# Mutations in a nanobody directed at YrfG

The target is YrfG, a bacterial GMP/IMP nucleotidase. The site is a largely helical surface of aromatic and charged residues, together with a loop near the C-terminus. All structures and outcomes here come from computation, not from measurement.

Target sequence: MVQYLSSERQKTMHKEIPLKEIKYVLLDLDGTLLDLYFDDYFWAHLVPEKYAEKHDISFGAAKDYLYSTYKSHEKTLNWCDIDFWSRELNLDIPALKEQIRHLIEVHPHVIEFLELMREQKKKIYLLTNAHGKTVKIKLRKTKIGKYFDDVLCSFDVGHPKEFVEFWEKAQKKLGFNKENSVFIDDTEDVLKSARDFGIKYLIFKSSANSKAEPKKADGFITIHDFRELM

Starting nanobody: EVQLVESGGGLVQPGGSLRLSCAASGYFLDFYDYGWYRQAPGKGREFVAAISGGGSTEYADSVKGRFTISRDNSKNTVYLQMNSLRAEDTAVYYCAARLVPPSRSYYWGQGTQVTVSS

Modelled complex:
């Protein structure tokens, strides 16, 4: 009796999401599958530290400069371009990411979830605003690249996920359709963009950074841990 | 660990004032921008005010001239001074924080109730 109930539970991904209707599993990377602490530490600690060392200034002064500099490039293509940052800061940004690769960690139960989706023969696509060079480092460290049928970065389409143009081009390239896709992301504005585009099933991943409280997003199905989808 | 704790809510008469506080703790606090949002029963979350690390402020039209956001970086605390309160300001007020480098999402506090009743 219990084995039959467990088997029937695998027919739904979530109370409101019938597994039979899902053909495409669209996944964000940073914060959703991987601990966002790596990225926060990189930009808010390591880069300021190396900038301070290179320019022989205090850590505090480097942080002040970098806050202003990061802020001035917010919402531009430069923000997503690690080659731009390497030039602007005169630092080897990809090499610095390699120095702290030990902080690249997969969230609990993510691998089990990916294995289940592969077993159920779903198409799994990674959709990320991260630069391709960063994605390569992260997938090599975590070895989760083998689970994805394709990977699409914002630079591949020329638009961040917050814009409808990203979704139009992603759909054209990957062939998913709105009615049998689920999209999972830790960023409320990205989920709103996907909703406006018409993706039928949307999930907010609240536990993005292992060193921070869970985020909140009203109006979306919310999970804290991927076991809630298994 | 990043945590936001609001305080200073309560019951006040129309025309009264309250000062909300949001104490931030955790790492990388120099890189956060802050804001206040509110949610009345049965309504969605509404932007109230924001303050950048550099001190630039932004306000919703409904609160301009009555509310003032400020921050004290030495205490990692953000304030919302609310004057000339109206019944329509009744809501749970949430502090929000955004780490400037990558995230476009806010981390949220637990909220503090503000009730304006005659």
């Amino acid at each position: 009796m219990v084995q039959y109930l467990s088997s029937e539970r695998q027919k739904t991904m979530h109370k409101e999401i019938p597994l039979k209707e899902i053909k495409y599993v669209l996944l964000d990377l940073d914060g959703t599958l991987l601990d966002l602490y790596f990225d926060d530490y990189f930009w808010a600690h390591l880069v300021p530290e190396k900038y301070a060392e290179k320019h022989d200034i205090s850590f505090g002064a480097a942080k002040d400069y970098l806050y202003s500099t990061y802020k001035s490039h917010e919402k531009t293509l430069n923000w997503c371009d690690i080659d731009f940052w390497s030039r602007e800061l005169n630092l080897d940004i990809p090499a610095l990411k390699e120095q702290i690769r030990h902080l690249i960690e997969v969230h609990p139960h993510v691998i089990e979830f990916l294995e289940l989706m592969r077993e159920q023969k779903k198409k799994i696509y990674l959709l990320t605003n991260a630069h391709g060079k960063t994605v390569k480092i992260k997938l090599r460290k975590t070895k989760i690249g083998k689970y994805f049928d394709d990977v699409l970065c914002s630079f591949d389409v020329g638009h961040p996920k917050e814009f409808v143009e990203f979704w139009e081009k992603a759909q054209k390239k990957l062939g998913f359709n709105k009615e049998n896709s689920v999209f999972i992301d830790d960023t409320e504005d990205v989920l709103k963009s996907a909703r406006d585009f018409g993706i039928k099933y949307l999930i907010f991943k609240s536990s993005a950074n292992s060193k921070a409280e869970p985020k909140k997003a009203d109006g979306f199905i919310t999970i804290h841990d991927f076991r809630e989808l298994m | 660990e990043v945590q936001l704790v609001e305080s200073g809510g309560g019951l006040v008469q129309p025309g009264g004032s309250l000062r909300l506080s949001c104490a931030a703790s955790g790492y990388f606090l120099d890189f956060y921008d802050y804001g206040w949002y509110r949610q009345a029963p049965g309504k969605g979350r509404e932007f109230v005010a924001a303050i950048s690390g550099g001190g630039s402020t932004e306000y919703a039209d409904s609160v301009k001239g009555r509310f003032t956001i400020s921050r004290d970086n030495s205490k990692n605390t953000v304030y919302l001074q609310m004057n000339s309160l109206r019944a329509e300001d009744t809501a749970v007020y949430y502090c929000a924080a955004r780490l400037v480098p990558p995230s476009r999402s806010y981390y949220w506090g637990q909220g503090t109730q503000v009730t304006v009743s005659s």

Numbering is sequential along each chain and follows no antibody scheme. Each candidate is made from the running best, initially the starting nanobody, and compared with it.

## Candidate 1: Phe28 to Asp and Pro101 to Met

Phe28 in the binder's CDR1 lies against target Tyr37, Asp40, Tyr41, Ala44 and His45, while Pro101 in CDR3 meets target Trp43 and Tyr70. The pair is predicted to destabilize the complex greatly and is dropped. No reliable pose emerges. Placing a carboxylate near target Asp40 is plausibly costly, but neither mutation is tested alone.

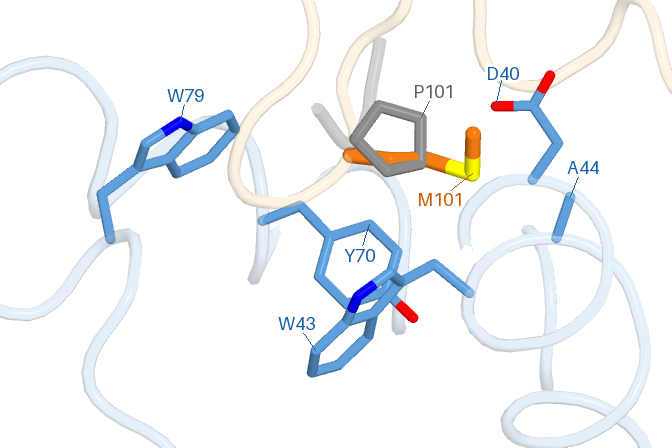
Pro101 to Met, with the old side chain gray, the new one orange, and target Asp40, Trp43, Ala44, Tyr70 and Trp79 blue. Throughout, dashed lines are the polar contacts of just the one model drawn; the text goes by what most predictions agree on, which may be fewer bonds.

## Candidate 2: Pro102 to Ile

Pro102 in CDR3 rests on target Trp79. The modelled interface deteriorates sharply, so proline stays. Isoleucine instead contacts target Leu36, Asp40 and Trp43, and binder Val100 loses target Tyr70. The proline ring may hold the loop in a shape suited to this aromatic surface.

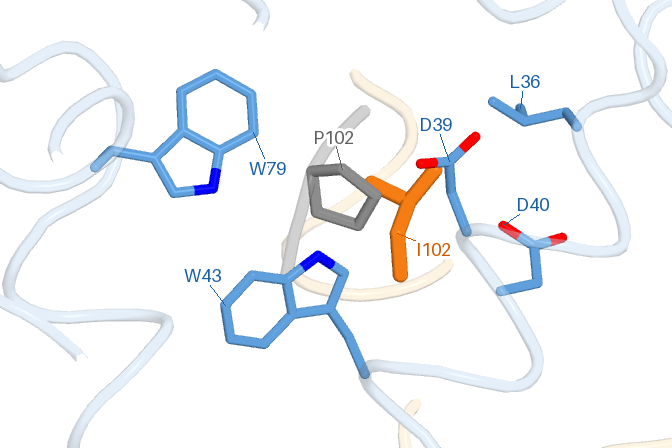
Pro102 to Ile, with target Leu36, Asp40, Trp43 and Trp79.

## Candidate 3: Pro101 to Leu and Ser105 to Arg

In CDR3, Pro101 touches target Trp43 and Tyr70, and Ser105 grazes target Lys215. The candidate is predicted to destabilize the complex and is set aside. Leu101 adds target Ala44 and Arg105 reaches target Leu36, but binder Phe28 and Phe31 lose target His45 and Pro48, respectively. The added bulk may unseat CDR1.

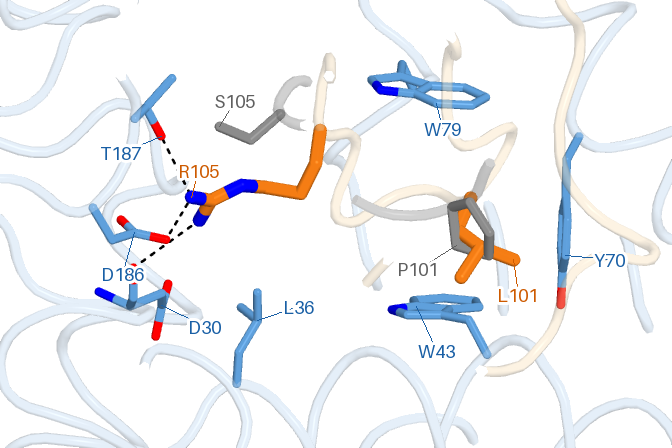
Pro101 to Leu and Ser105 to Arg, with target Leu36, Trp43 and Tyr70.

## Candidate 4: Tyr106 to Glu

Tyr106 in CDR3 makes only marginal contact with target Lys215. The modelled interface improves, and Glu106 enters the running best. Glutamate lies against that lysine, while binder Pro102 gains target Tyr70 and binder Trp108 stops packing against target Lys216. Negative charge probably suits this lysine-rich loop, although no salt bridge appears.

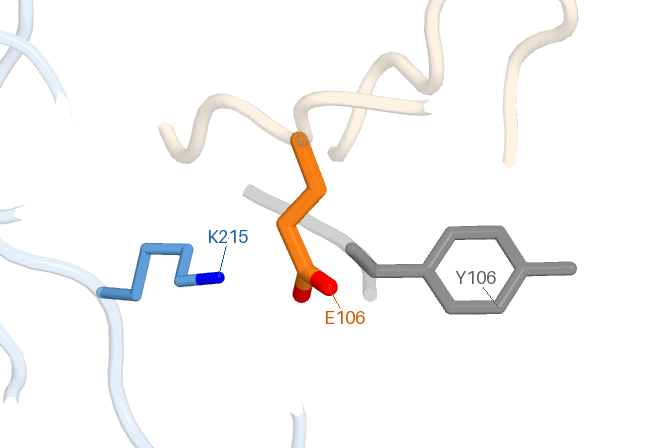
Tyr106 to Glu, with target Lys215.

## Candidate 5: Gly53 to Leu

The backbone of Gly53 in CDR2 hydrogen-bonds to target Tyr67. Leucine is predicted to destabilize the complex severely, and glycine is retained. The new side chain touches the tyrosine, but the hydrogen bond disappears. That bond may depend on glycine's small size or backbone freedom.

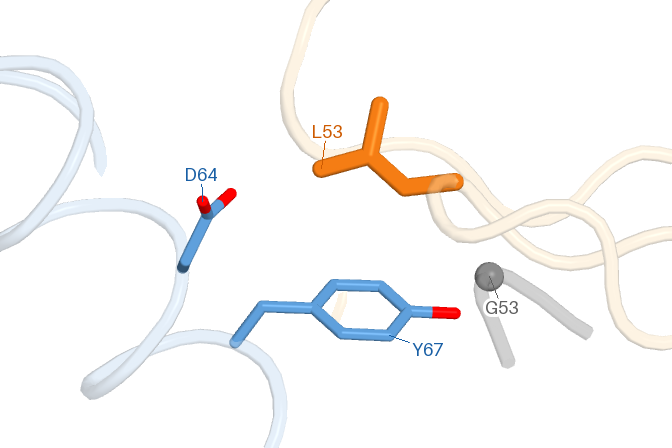
Gly53 to Leu, with target Asp64 and Tyr67.

## Candidate 6: Leu99 to Pro and Tyr107 to His

In CDR3, Leu99 contacts target Asp40, while Tyr107 hydrogen-bonds to target Asp40 and Asn209 and leans on Ala212. The modelled interface deteriorates greatly, and both mutations are discarded. The nanobody cannot be placed with confidence, so contacts offer no explanation. Proline might distort the loop, or the shorter histidine might miss tyrosine's partners.

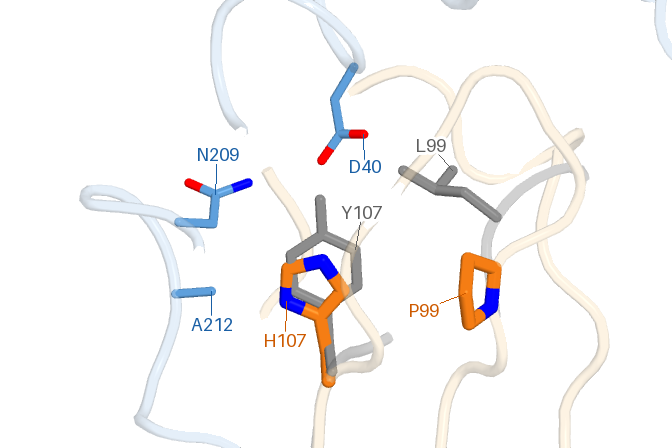
Leu99 to Pro and Tyr107 to His, laid onto the earlier design's pose, with target Asp40, Asn209 and Ala212.

## Candidate 7: Ser52 to Thr and Gly54 to Arg

Both original CDR2 residues merely brush target Tyr67. The mutations are predicted to stabilize the complex and are carried forward. Arg54 lies along target Tyr67 and hydrogen-bonds to Ser68 and the Asp64 backbone, whereas Thr52 remains peripheral. Arginine's reach and hydrogen-bond donors offer a plausible explanation, though the two contributions are not separated.

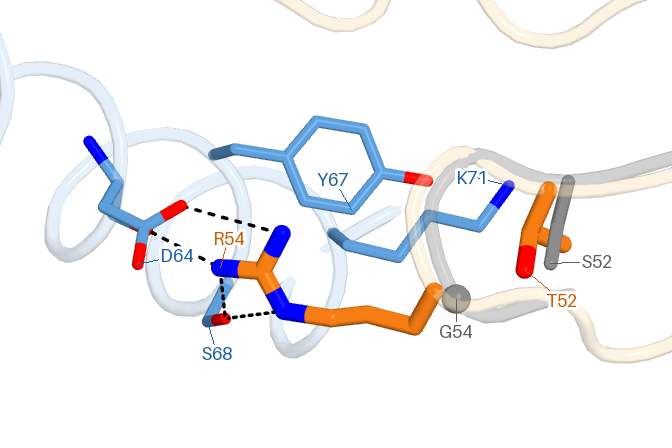
Ser52 to Thr and Gly54 to Arg, with target Asp64, Tyr67, Ser68 and Lys71.

## Candidate 8: Phe31 to Tyr and Asp33 to Met

In CDR1, Phe31 nestles among target Ala44, Pro48, Lys63, Leu66, Tyr67 and Tyr70. Binder Asp33 hydrogen-bonds to target Tyr67 and forms a salt bridge with Lys71, close to Glu74. A large destabilization is predicted, leaving the running best unchanged. There is no trustworthy pose to inspect. Burying a hydroxyl, removing the aspartate's polar bonds, or both could be responsible.

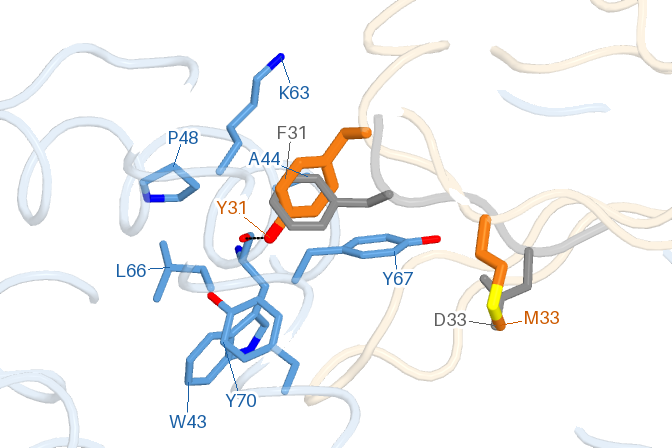
Phe31 to Tyr and Asp33 to Met, with target Ala44, Pro48, Leu66, Tyr67 and Tyr70.

## Candidate 9: Pro101 to Thr and Arg104 to Gly

In CDR3, Pro101 now contacts target Trp43, Ala44 and Tyr70, and Arg104 rests on target Trp79. The modelled interface improves, and both mutations are kept. Thr101 preserves proline's partners, Gly104 has no persistent contact, and framework Gln39 gains a hydrogen bond to target Asp218. The local contacts do not explain the gain; the loop may simply settle with less strain.

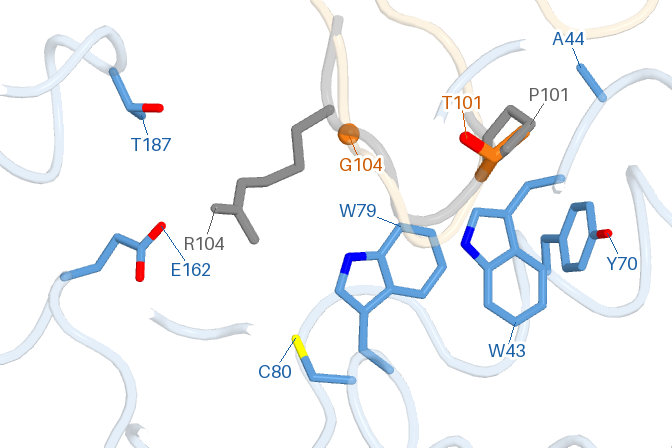
Pro101 to Thr and Arg104 to Gly, with target Trp43, Ala44, Tyr70 and Trp79.

## Candidate 10: Val100 to Phe

Val100 in CDR3 sits against target Tyr67, Tyr70 and Lys71. Phenylalanine is predicted to destabilize the complex and is not adopted. The ring reaches target Glu74 and Trp79 but gives up Tyr70, suggesting that it is too large for valine's niche.

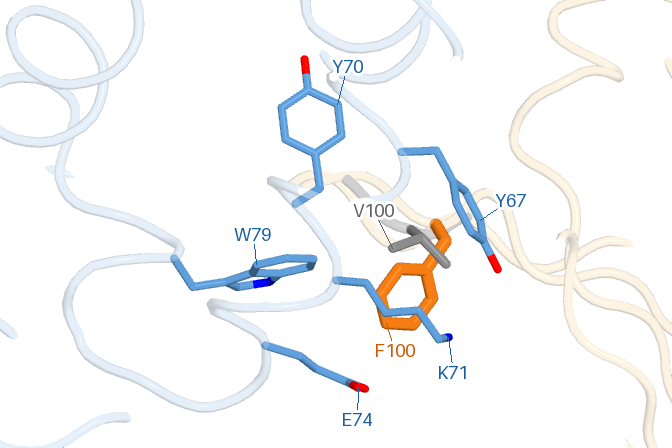
Val100 to Phe, with target Tyr67, Tyr70, Lys71, Glu74 and Trp79.

## Candidate 11: Ser105 to Asp and Tyr107 to Gly

Ser105 and Tyr107 in CDR3 both hydrogen-bond to target Asp40, and the tyrosine also touches target Ala212. The modelled interface deteriorates, so the running best stands. Both bonds vanish: Asp105 contacts target Leu36 and brings like charge near Asp40, while Gly107 has no stable partner. Lost bonding and repulsion may each contribute.

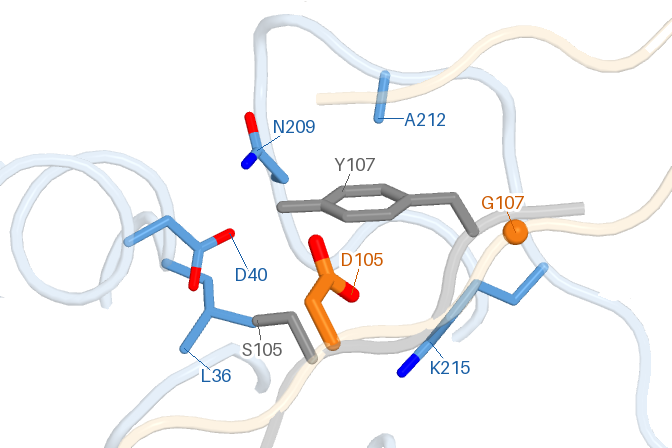
Ser105 to Asp and Tyr107 to Gly, with target Leu36, Asp40 and Ala212.

## Candidate 12: Phe31 to Leu

Phe31 in CDR1 occupies the pocket lined by target Ala44, Pro48, Lys63, Leu66, Tyr67 and Tyr70. The mutation is predicted to destabilize the complex, and phenylalanine remains. Leucine retains only target Ala44 and Tyr67, suggesting that hydrophobicity is insufficient without the ring's size and shape.

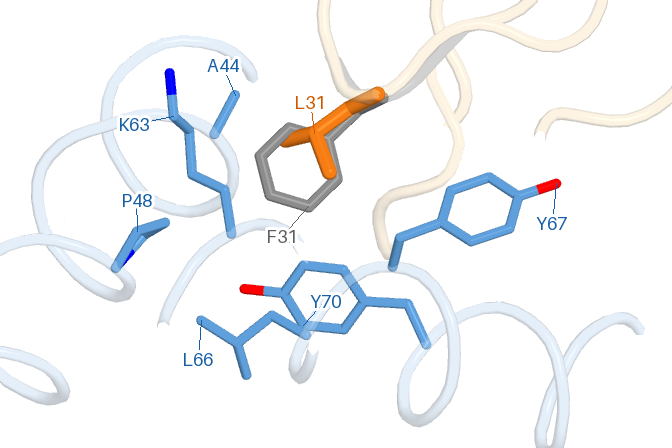
Phe31 to Leu, with target Ala44, Pro48, Lys63, Leu66, Tyr67 and Tyr70.

## Candidate 13: Leu99 to Trp and Ser103 to Arg

In CDR3, Leu99 touches target Asp40, while Ser103 hydrogen-bonds to it and contacts target Asp39. The modelled interface deteriorates, and neither mutation is kept. Trp99 adds target Ala44, and Arg103 forms a salt bridge with target Asp186. However, binder positions 103 and 105 lose their hydrogen bonds to target Asp40, which may outweigh these gains.

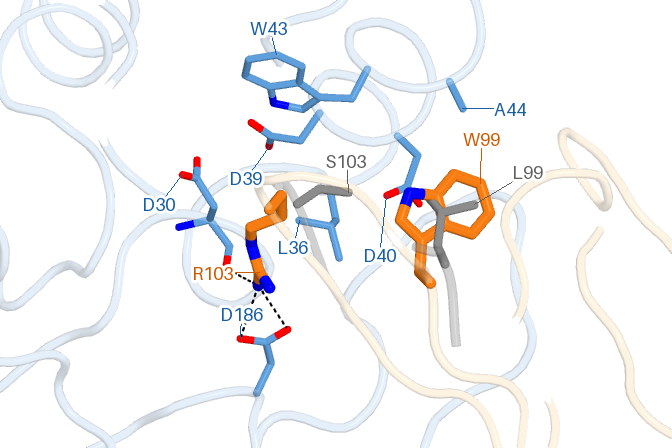
Leu99 to Trp and Ser103 to Arg, with target Asp39, Asp40, Ala44 and Asp186.

## Candidate 14: Val100 to Ile

Val100 in CDR3 still meets target Tyr67, Tyr70 and Lys71. The modelled interface is essentially unchanged, and the running best keeps valine. Isoleucine has the same partners, so its similar branched shape seems tolerated without benefit.

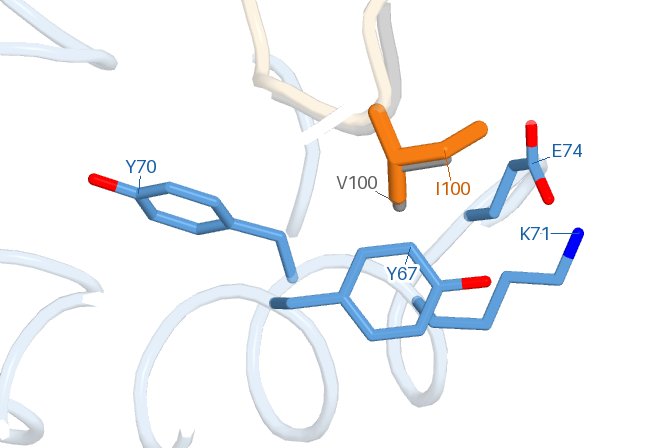
Val100 to Ile, with target Tyr67, Tyr70, Lys71 and Glu74.

## The resulting design

The overall best is candidate 9, which combines Ser52 to Thr, Gly54 to Arg, Pro101 to Thr, Arg104 to Gly and Tyr106 to Glu. Its interface is modelled with confidence and is predicted to be far better than the starting one.

Final nanobody: EVQLVESGGGLVQPGGSLRLSCAASGYFLDFYDYGWYRQAPGKGREFVAAITGRGSTEYADSVKGRFTISRDNSKNTVYLQMNSLRAEDTAVYYCAARLVTPSGSEYWGQGTQVTVSS

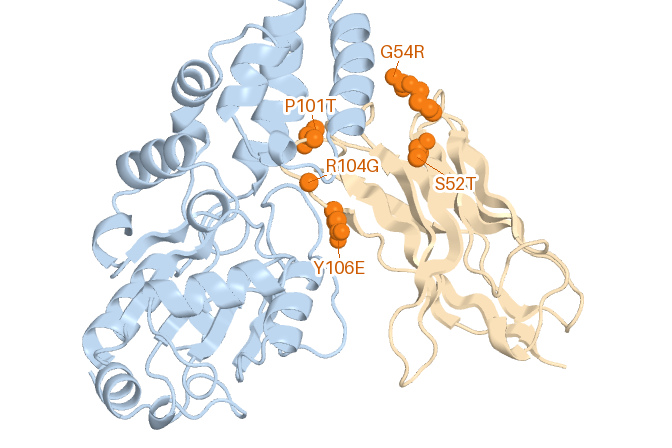
The final complex, with the target pale blue, the binder pale orange, and side chains that differ from the start as orange spheres.

## What the predictions favor

Around target Ala44, Tyr67 and Tyr70, the predictions favor close fit from the binder: phenylalanine at 31, valine or isoleucine at 100, and proline at 102. They also prefer glycine at 53 for its backbone hydrogen bond, and glutamate at 106 beside target Lys215.

Paired mutations give less direct support for an aromatic residue at binder position 28, aspartate at 33 facing target Lys71, arginine at 54 near target Asp64, and compact residues at 101 and 104. They likewise support the hydroxyls of binder Ser103, Ser105 and Tyr107 around target Asp40.

The changes to avoid are negative charge near target Asp40, loss of the hydrogen bonds to target Asp40 or Tyr67, and added CDR3 bulk that gains new contacts at the expense of existing ones.